# Substitutions in a minibinder against a plasmid maintenance system killer protein

The target is the plasmid maintenance system killer protein from Micrococcaceae.

Target sequence: MDVSFSSSKLEKVLTSDRELKKKYQMQWVPKIKMRLKELEIAETLEELRHGPGHWHPLTGNLAPMWAGEISGNFRMLVTPGPGGDAAEVTAVTVEDIDDYH

Starting binder sequence: MDERIEKIIKRLKEVVEKLGASELIYEGLAIVLVGAYPKKITEKKIEFLKEIIEELEDFKDLKELGEKLLKKLENGDTNVAELFEEFFEEVEQ

Computed backbone of the complex, before any changes:
Amino acid sequence: MDVSFSSSKLEKVLTSDRELKKKYQMQWVPKIKMRLKELEIAETLEELRHGPGHWHPLTGNLAPMWAGEISGNFRMLVTPGPGGDAAEVTAVTVEDIDDYH
Amino acid sequence: MDERIEKIIKRLKEVVEKLGASELIYEGLAIVLVGAYPKKITEKKIEFLKEIIEELEDFKDLKELGEKLLKKLENGDTNVAELFEEFFEEVEQ
Repeated sequence: MDVSFSSSKLEKVLTSDRELKKKYQMQWVPKIKMRLKELEIAETLEELRHGPGHWHPLTGNLAPMWAGEISGNFRMLVTPGPGGDAAEVTAVTVEDIDDYH
Repeated sequence: MDERIEKIIKRLKEVVEKLGASELIYEGLAIVLVGAYPKKITEKKIEFLKEIIEELEDFKDLKELGEKLLKKLENGDTNVAELFEEFFEEVEQ
């Protein structure tokens, strides 16, 4: 899919191996890279639902974002681009990596 | 998604762990498998599978699986479930 970032600062951190390793625990870095790769190579948002990242839509205040797993408590959050149904969405914006306790 | 493919993804995780390969290898193969079924694979997914295969030098059985999968996908064959099922049976022997 087309992958954008909510800010240039976030993009710089998440697309630089050096910056990733400075900000996140070492065991999370390969998972963050895998979630980003999953977003990049998936054709539609619906494809992520069936993948190893356990991507799923969020409800409430966090709708319409989707979350993908990095570590038990940490998730990558994305906002779907235009398209209505997940099978028609071909773009996402990466919003954050956040801890859900 | 097809129940057959869901079963294969679950079994793939178990087999990759049993063979001593990393969880990242499992995730890479699962991403390719989900992306191929039931439709024609993209160039991005083929290139990603080639990267995974390069990391499999120490896992001869998984490397052979990856190479067979690559050949099927490059020929436009999206019926990959049988390949994985046969592989699981061979590993269990």

All structures and binding outcomes here are computed predictions, not measurements.

## Helix 2 beside target Glu47

The first variant makes the substitution Gly35Phe in binder helix 2 and is predicted to impair binding. Glycine only grazes target Glu47, whereas phenylalanine lies against target Ile41, Ala42 and Glu47. Binder Glu51 gains a salt bridge to target Lys37, but binder Ile31 and Lys44 leave target Ile41, and binder Lys45 loses its salt bridge to target Glu47. The starting design remains the incumbent, the best design so far, on which each variant is built.

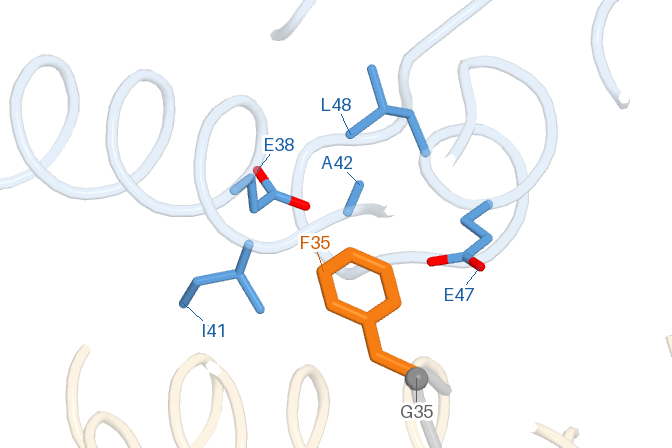
Gly35Phe near target Ile41, Ala42 and Glu47, with the old side chain in gray, the new one in orange and target residues in blue. Each close-up shows one of several predicted models, with close polar atoms joined by dashes; the text follows the consensus of the predictions, so the two can differ.

Gly35Tyr is also predicted to be deleterious. Tyrosine hydrogen-bonds to target Glu38 and covers a wider patch, yet binder Lys44 and Lys45 lose the same interactions, and binder Thr42 leaves target Glu43. Both rings seem to gain their contacts by displacing helix 3 from its own.

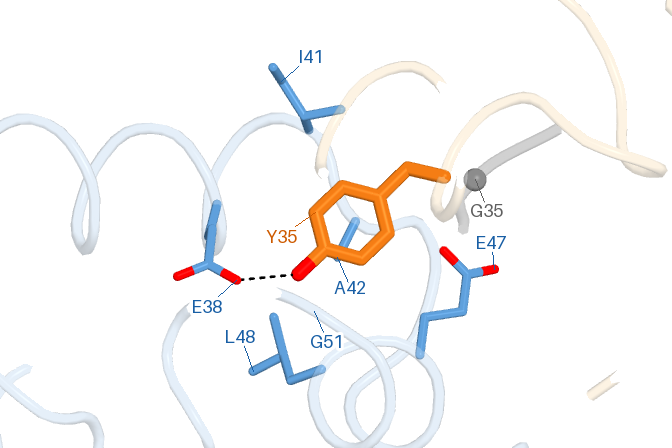
Gly35Tyr among target Glu38, Ile41, Ala42, Glu47, Leu48 and Gly51.

## The patch around target Lys31, Met34, Arg35 and Pro52

Tyr26Met and Glu27Val in helix 2, with Phe48Tyr in helix 3, have a strongly negative predicted effect. Binder Glu27 forms salt bridges with target Lys31 and Arg35, which uncharged valine cannot replace. Binder position 26 also loses target Pro52, and position 48 loses target Met34. Any of these losses could contribute.

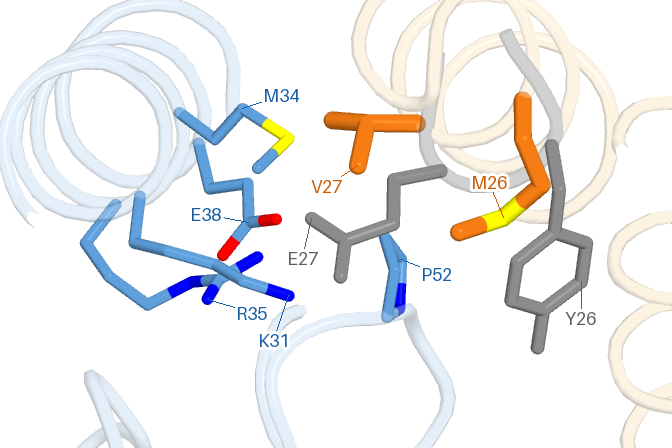
Glu27Val and Tyr26Met with target Lys31, Met34, Arg35 and Pro52.

Ala30Asp, in helix 2, is predicted to be neutral. Aspartate touches target Pro52 as alanine does, and its charge finds no partner. Binder Lys44 gains a hydrogen bond to the backbone of target Glu40 without evident benefit, so Ala30 stays.

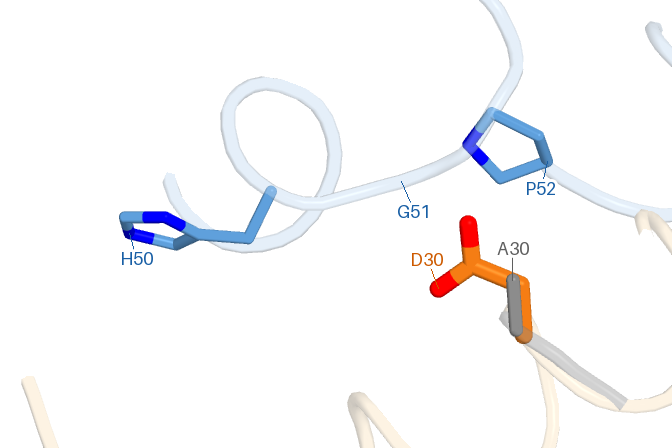
Ala30Asp beside target His50, Gly51 and Pro52.

Tyr26Ile is predicted to destabilize the complex. The tyrosine rests against target Pro52, while isoleucine makes no lasting contact. Aromatic rings pair well with proline, and a shorter, branched side chain probably cannot reach it. A new hydrogen bond from binder Lys45 to the backbone of target Ile41 does not compensate.

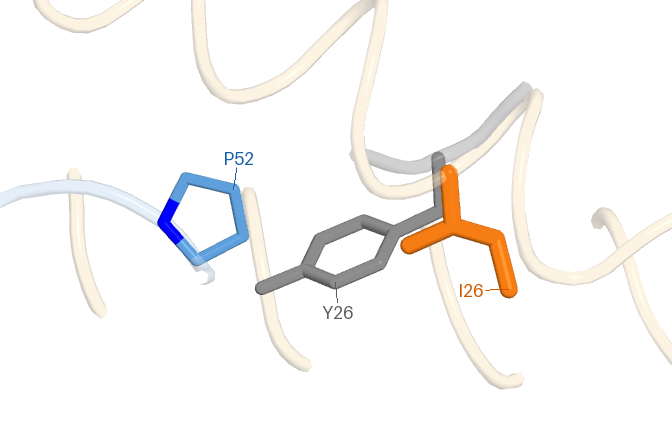
Tyr26Ile with target Pro52.

The combination of Glu27Trp, Ala30Leu and Phe48Asp is predicted to be highly deleterious. The binder cannot be placed reliably, so its new contacts are unknown. Plausible causes include removing the acid that pairs with target Lys31 and Arg35, and putting a charge where binder Phe48 meets the hydrophobic target residues Met34 and Ile41.

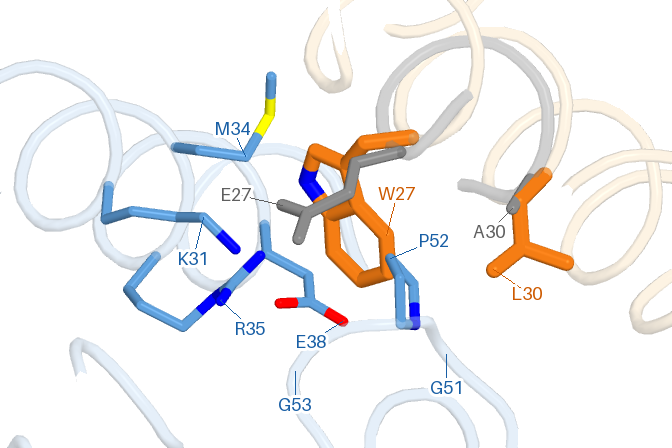
Glu27Trp and Ala30Leu, with the variant laid onto the incumbent's pose, near target Lys31, Met34, Arg35 and Pro52.

For Leu24Tyr, early in helix 2, the predicted effect is negative. Leucine touches both target Pro30 and Met34, but tyrosine keeps only Met34. The flat ring may fit this nonpolar spot less well than a branched aliphatic chain.

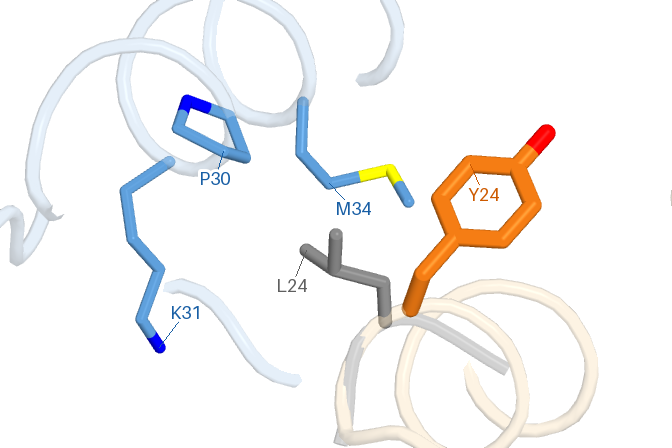
Leu24Tyr beside target Pro30, Lys31 and Met34.

Together, Glu23Arg, Tyr26Leu and Glu27Val are predicted to impair binding severely. No dependable arrangement of the complex emerges. The variant removes both acids that pair with target Lys31, adds a positive charge nearby and gives up the ring against target Pro52. Poor charge matching is a likely contributor, though it is not isolated here.

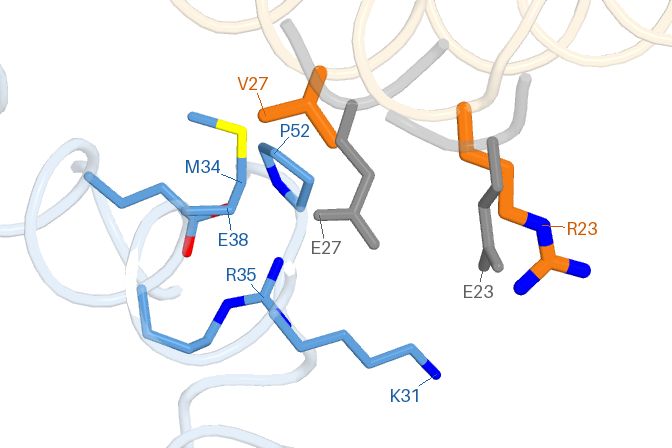
Glu27Val and Glu23Arg with target Lys31, Met34 and Arg35.

Glu27Tyr alone is predicted to destabilize the complex greatly. Tyrosine retains contact with target Met34 and Pro52 but forms neither salt bridge. Binder Ile31 and Phe48 also lose target Met34, and binder Lys45 loses its packing against target Ile41. This suggests that the glutamate helps seat both helices.

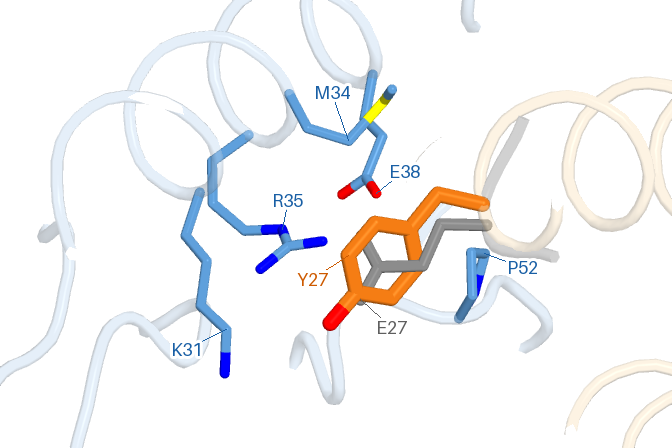
Glu27Tyr among target Lys31, Met34, Arg35 and Pro52.

A variant carrying Leu24Ser, Glu27Arg and Phe48Met has a large negative predicted effect. Its placement is too uncertain for contacts to be read. In the incumbent's geometry, arginine would face the like charges of target Lys31 and Arg35, while the other substitutions could thin the hydrophobic cover over target Met34.

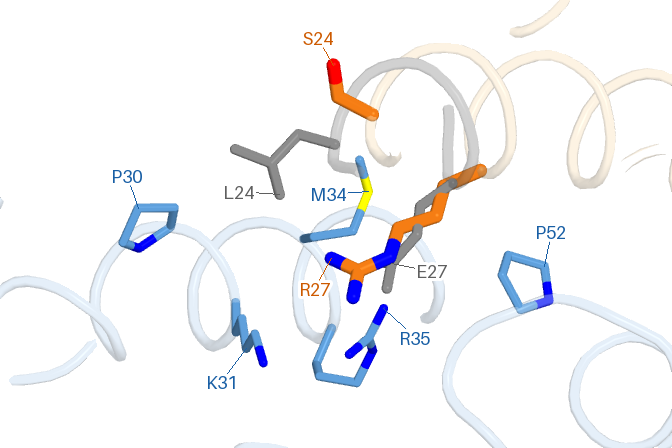
Glu27Arg and Leu24Ser with target Pro30, Lys31, Met34 and Arg35.

Glu27Phe is predicted to be deleterious, though less so than Glu27Tyr. Both salt bridges from this position disappear, and the binder shifts so that the ring meets target Met34, Glu38, Ile41, Gly51 and Pro52. Binder Glu23 now pairs with target Arg35, which may soften the loss.

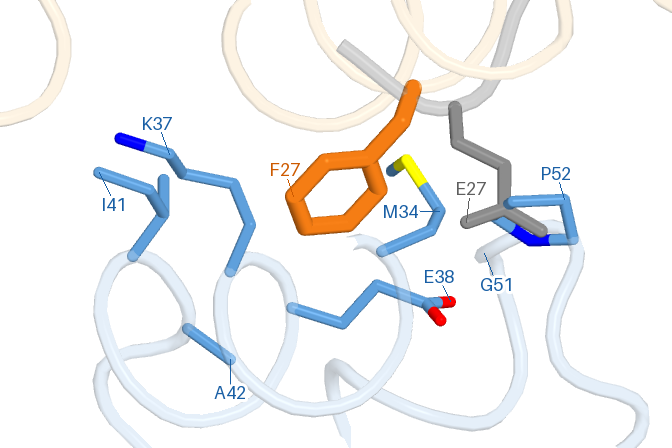
Glu27Phe, with the old binder laid onto the new pose, near target Met34, Glu38, Ile41 and Pro52.

With Glu27Asn, binding is predicted to be greatly impaired. Asparagine still touches target Met34 and Pro52, but the salt bridges are gone, and binder Ile31 and Phe48 again separate from target Met34. Polarity alone appears insufficient, and glutamate's charge and reach probably both matter.

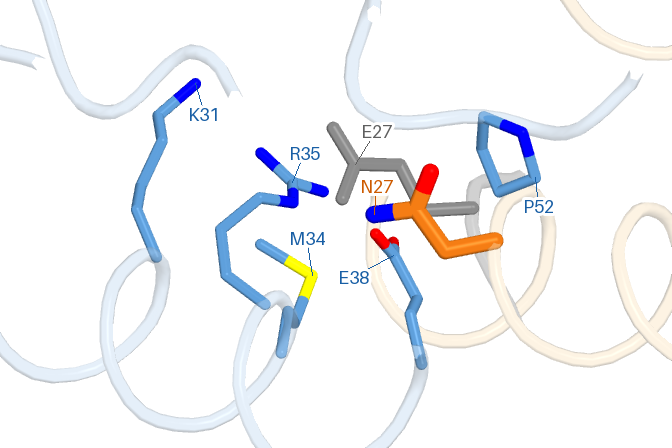
Glu27Asn with target Lys31, Met34, Arg35 and Pro52.

Leu24Phe is predicted to impair binding. Like tyrosine, phenylalanine keeps target Met34 and loses target Pro30. Because the two rings behave alike, their shape is a likelier problem than tyrosine's hydroxyl.

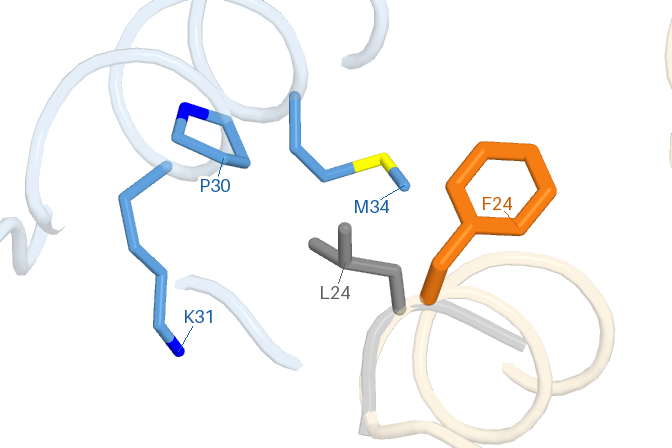
Leu24Phe beside target Pro30, Lys31 and Met34.

## Helix 2 along the target loop from His50 to Pro52

The predicted effect of Val34Phe is neutral. Binder Val34 touches target His50, and the ring extends that contact to target Gly51 and Pro52. Binder Lys44 also gains a hydrogen bond to the backbone of target Glu40. The contacts do not explain why these additions bring no advantage, and the starting design is still the incumbent.

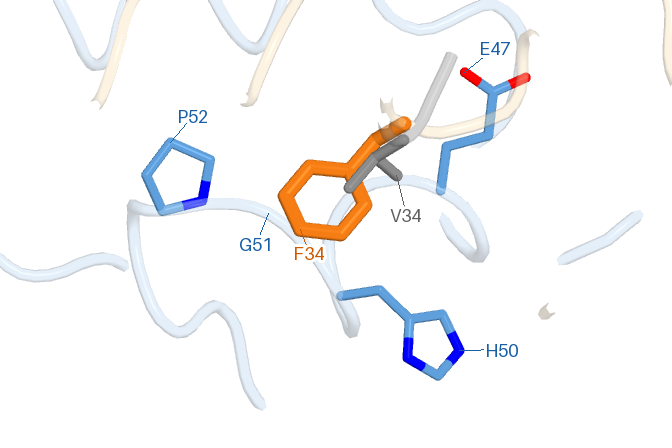
Val34Phe near target Glu47, His50, Gly51 and Pro52.

Pro38Phe, at the end of helix 2, is predicted to improve binding. Proline has no consistent target contact, whereas phenylalanine reaches target His50, plausibly making a favorable contact between rings. Binder Lys40 also comes against target Glu47, while binder Lys45 loses its packing against target Ile41. This variant becomes the incumbent.

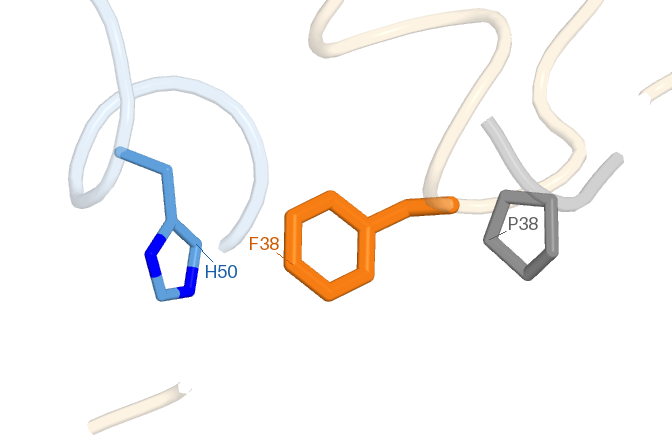
Pro38Phe with target His50.

Ile31Ala, in the middle of helix 2, is predicted to be beneficial. Isoleucine touches target Met34, Glu38, Ile41 and Pro52, and alanine keeps only Pro52. Binder Lys45 regains target Ile41, although binder Glu27 now lies near the like charge of target Glu38. The contacts alone do not explain the gain; less bulk may let the helices settle more comfortably. Ala31 is carried forward with Phe38.

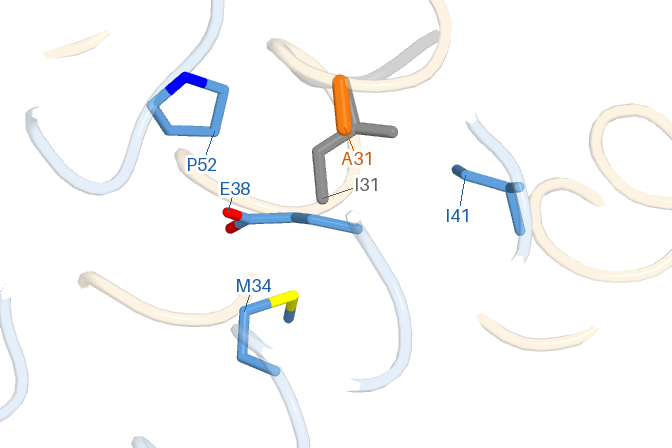
Ile31Ala among target Met34, Glu38, Ile41 and Pro52.

Val34His, Phe38Arg and the helix 3 substitution Lys44Val are together predicted to destabilize the complex strongly. Both new helix 2 residues still touch target His50, and binder His34 adds target Gly51. Binder Val44 keeps target Ile41 but loses Glu40. These changes are modest for so large an effect. Less hydrophobic cover on target His50, or the loss of a positive charge near target Glu40, may contribute.

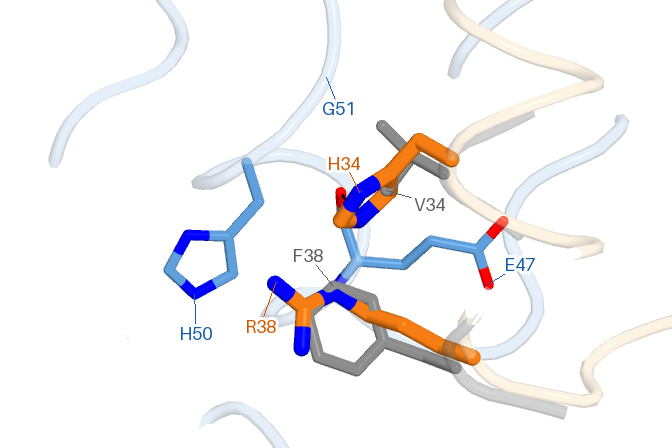
Val34His and Phe38Arg beside target Glu47, His50 and Gly51.

For Leu24Pro, Glu27Ser and Ala30Phe combined, the predicted effect is negative. Serine trades the salt bridges for a hydrogen bond to target Glu38, and proline retains only target Met34. Binder Phe30 spans target His50 to Pro52, but binder Ala31, Val34 and Phe38 all leave that loop. As with Glu27Phe, binder Glu23 picks up target Arg35, perhaps limiting the damage.

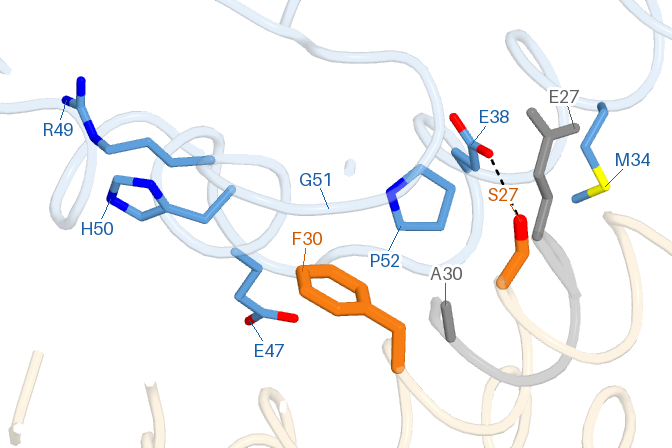
Glu27Ser and Ala30Phe with target Met34, Glu38, His50, Gly51 and Pro52.

## Helix 1 and the loop facing target Glu43 and Glu47

Ile9Lys in helix 1, with Lys39Gly and Lys40Ser in the loop after helix 2, is predicted to stabilize the complex. Isoleucine hardly reaches target His50, whereas lysine hydrogen-bonds to its backbone. Binder Lys40 simply lies against target Glu43 and Glu47, while serine hydrogen-bonds to both. Position 39 has no persistent target contact before or after, though glycine may help the loop turn. The close approach of binder Glu27 to target Glu38 also disappears. No single substitution can be credited, and all three enter the incumbent.

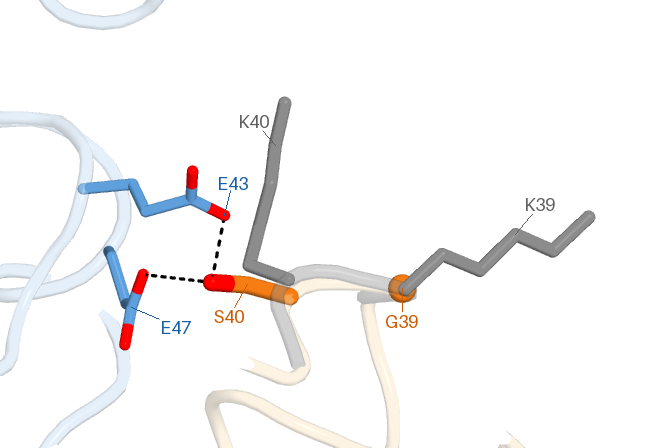
Lys40Ser and Lys39Gly near target Glu43 and Glu47.

## The whole interface

The best design overall carries Ile9Lys, Ile31Ala, Pro38Phe, Lys39Gly and Lys40Ser. It is predicted to bind far better than the starting design, and its interface is modelled with confidence.

Final binder sequence: MDERIEKIKKRLKEVVEKLGASELIYEGLAAVLVGAYFGSITEKKIEFLKEIIEELEDFKDLKELGEKLLKKLENGDTNVAELFEEFFEEVEQ

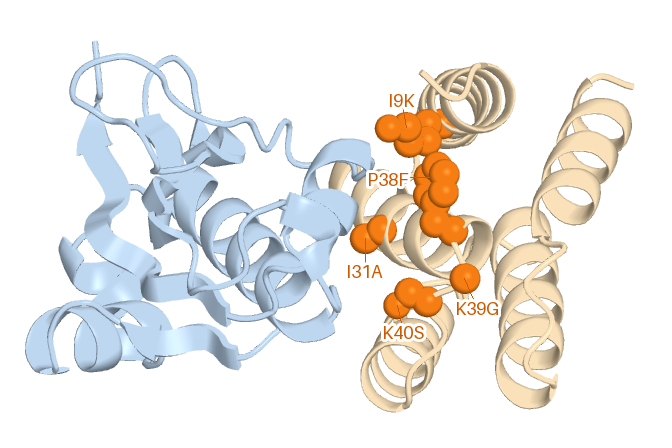
The final complex, with the target in pale blue, the binder in pale orange and side chains that differ from the start as orange spheres.

The predictions favor a binder that presents acids to target Lys31 and Arg35. Binder Glu27 is the clearest requirement, since every variant replacing it fares worse, and Glu23 supports it at target Lys31. Around these charges, the favored nonpolar contacts are binder Leu24 on target Pro30 and Met34, and binder Tyr26 on target Pro52. Binder Phe48 covers target Met34, Lys37 and Ile41, though it is never changed alone.

Along the target's His50 to Pro52 loop, the predictions favor a small side chain at binder position 31 and an aromatic one at 38. Position 30 tolerates aspartate and position 34 phenylalanine, without gain. Binder Lys9, Gly39 and Ser40 are favored as a group, supplying hydrogen bonds to the backbone of target His50 and to target Glu43 and Glu47. Binder Lys44 and Lys45 remain around target Ile41, near its acidic neighbors.

The changes to avoid are loss of the negative charge at binder position 27, aromatic rings at 24 or 35, and a shorter aliphatic residue at 26. Added contact alone does not improve predicted binding: a larger side chain is favored where it reaches the target while leaving the existing salt bridges in place.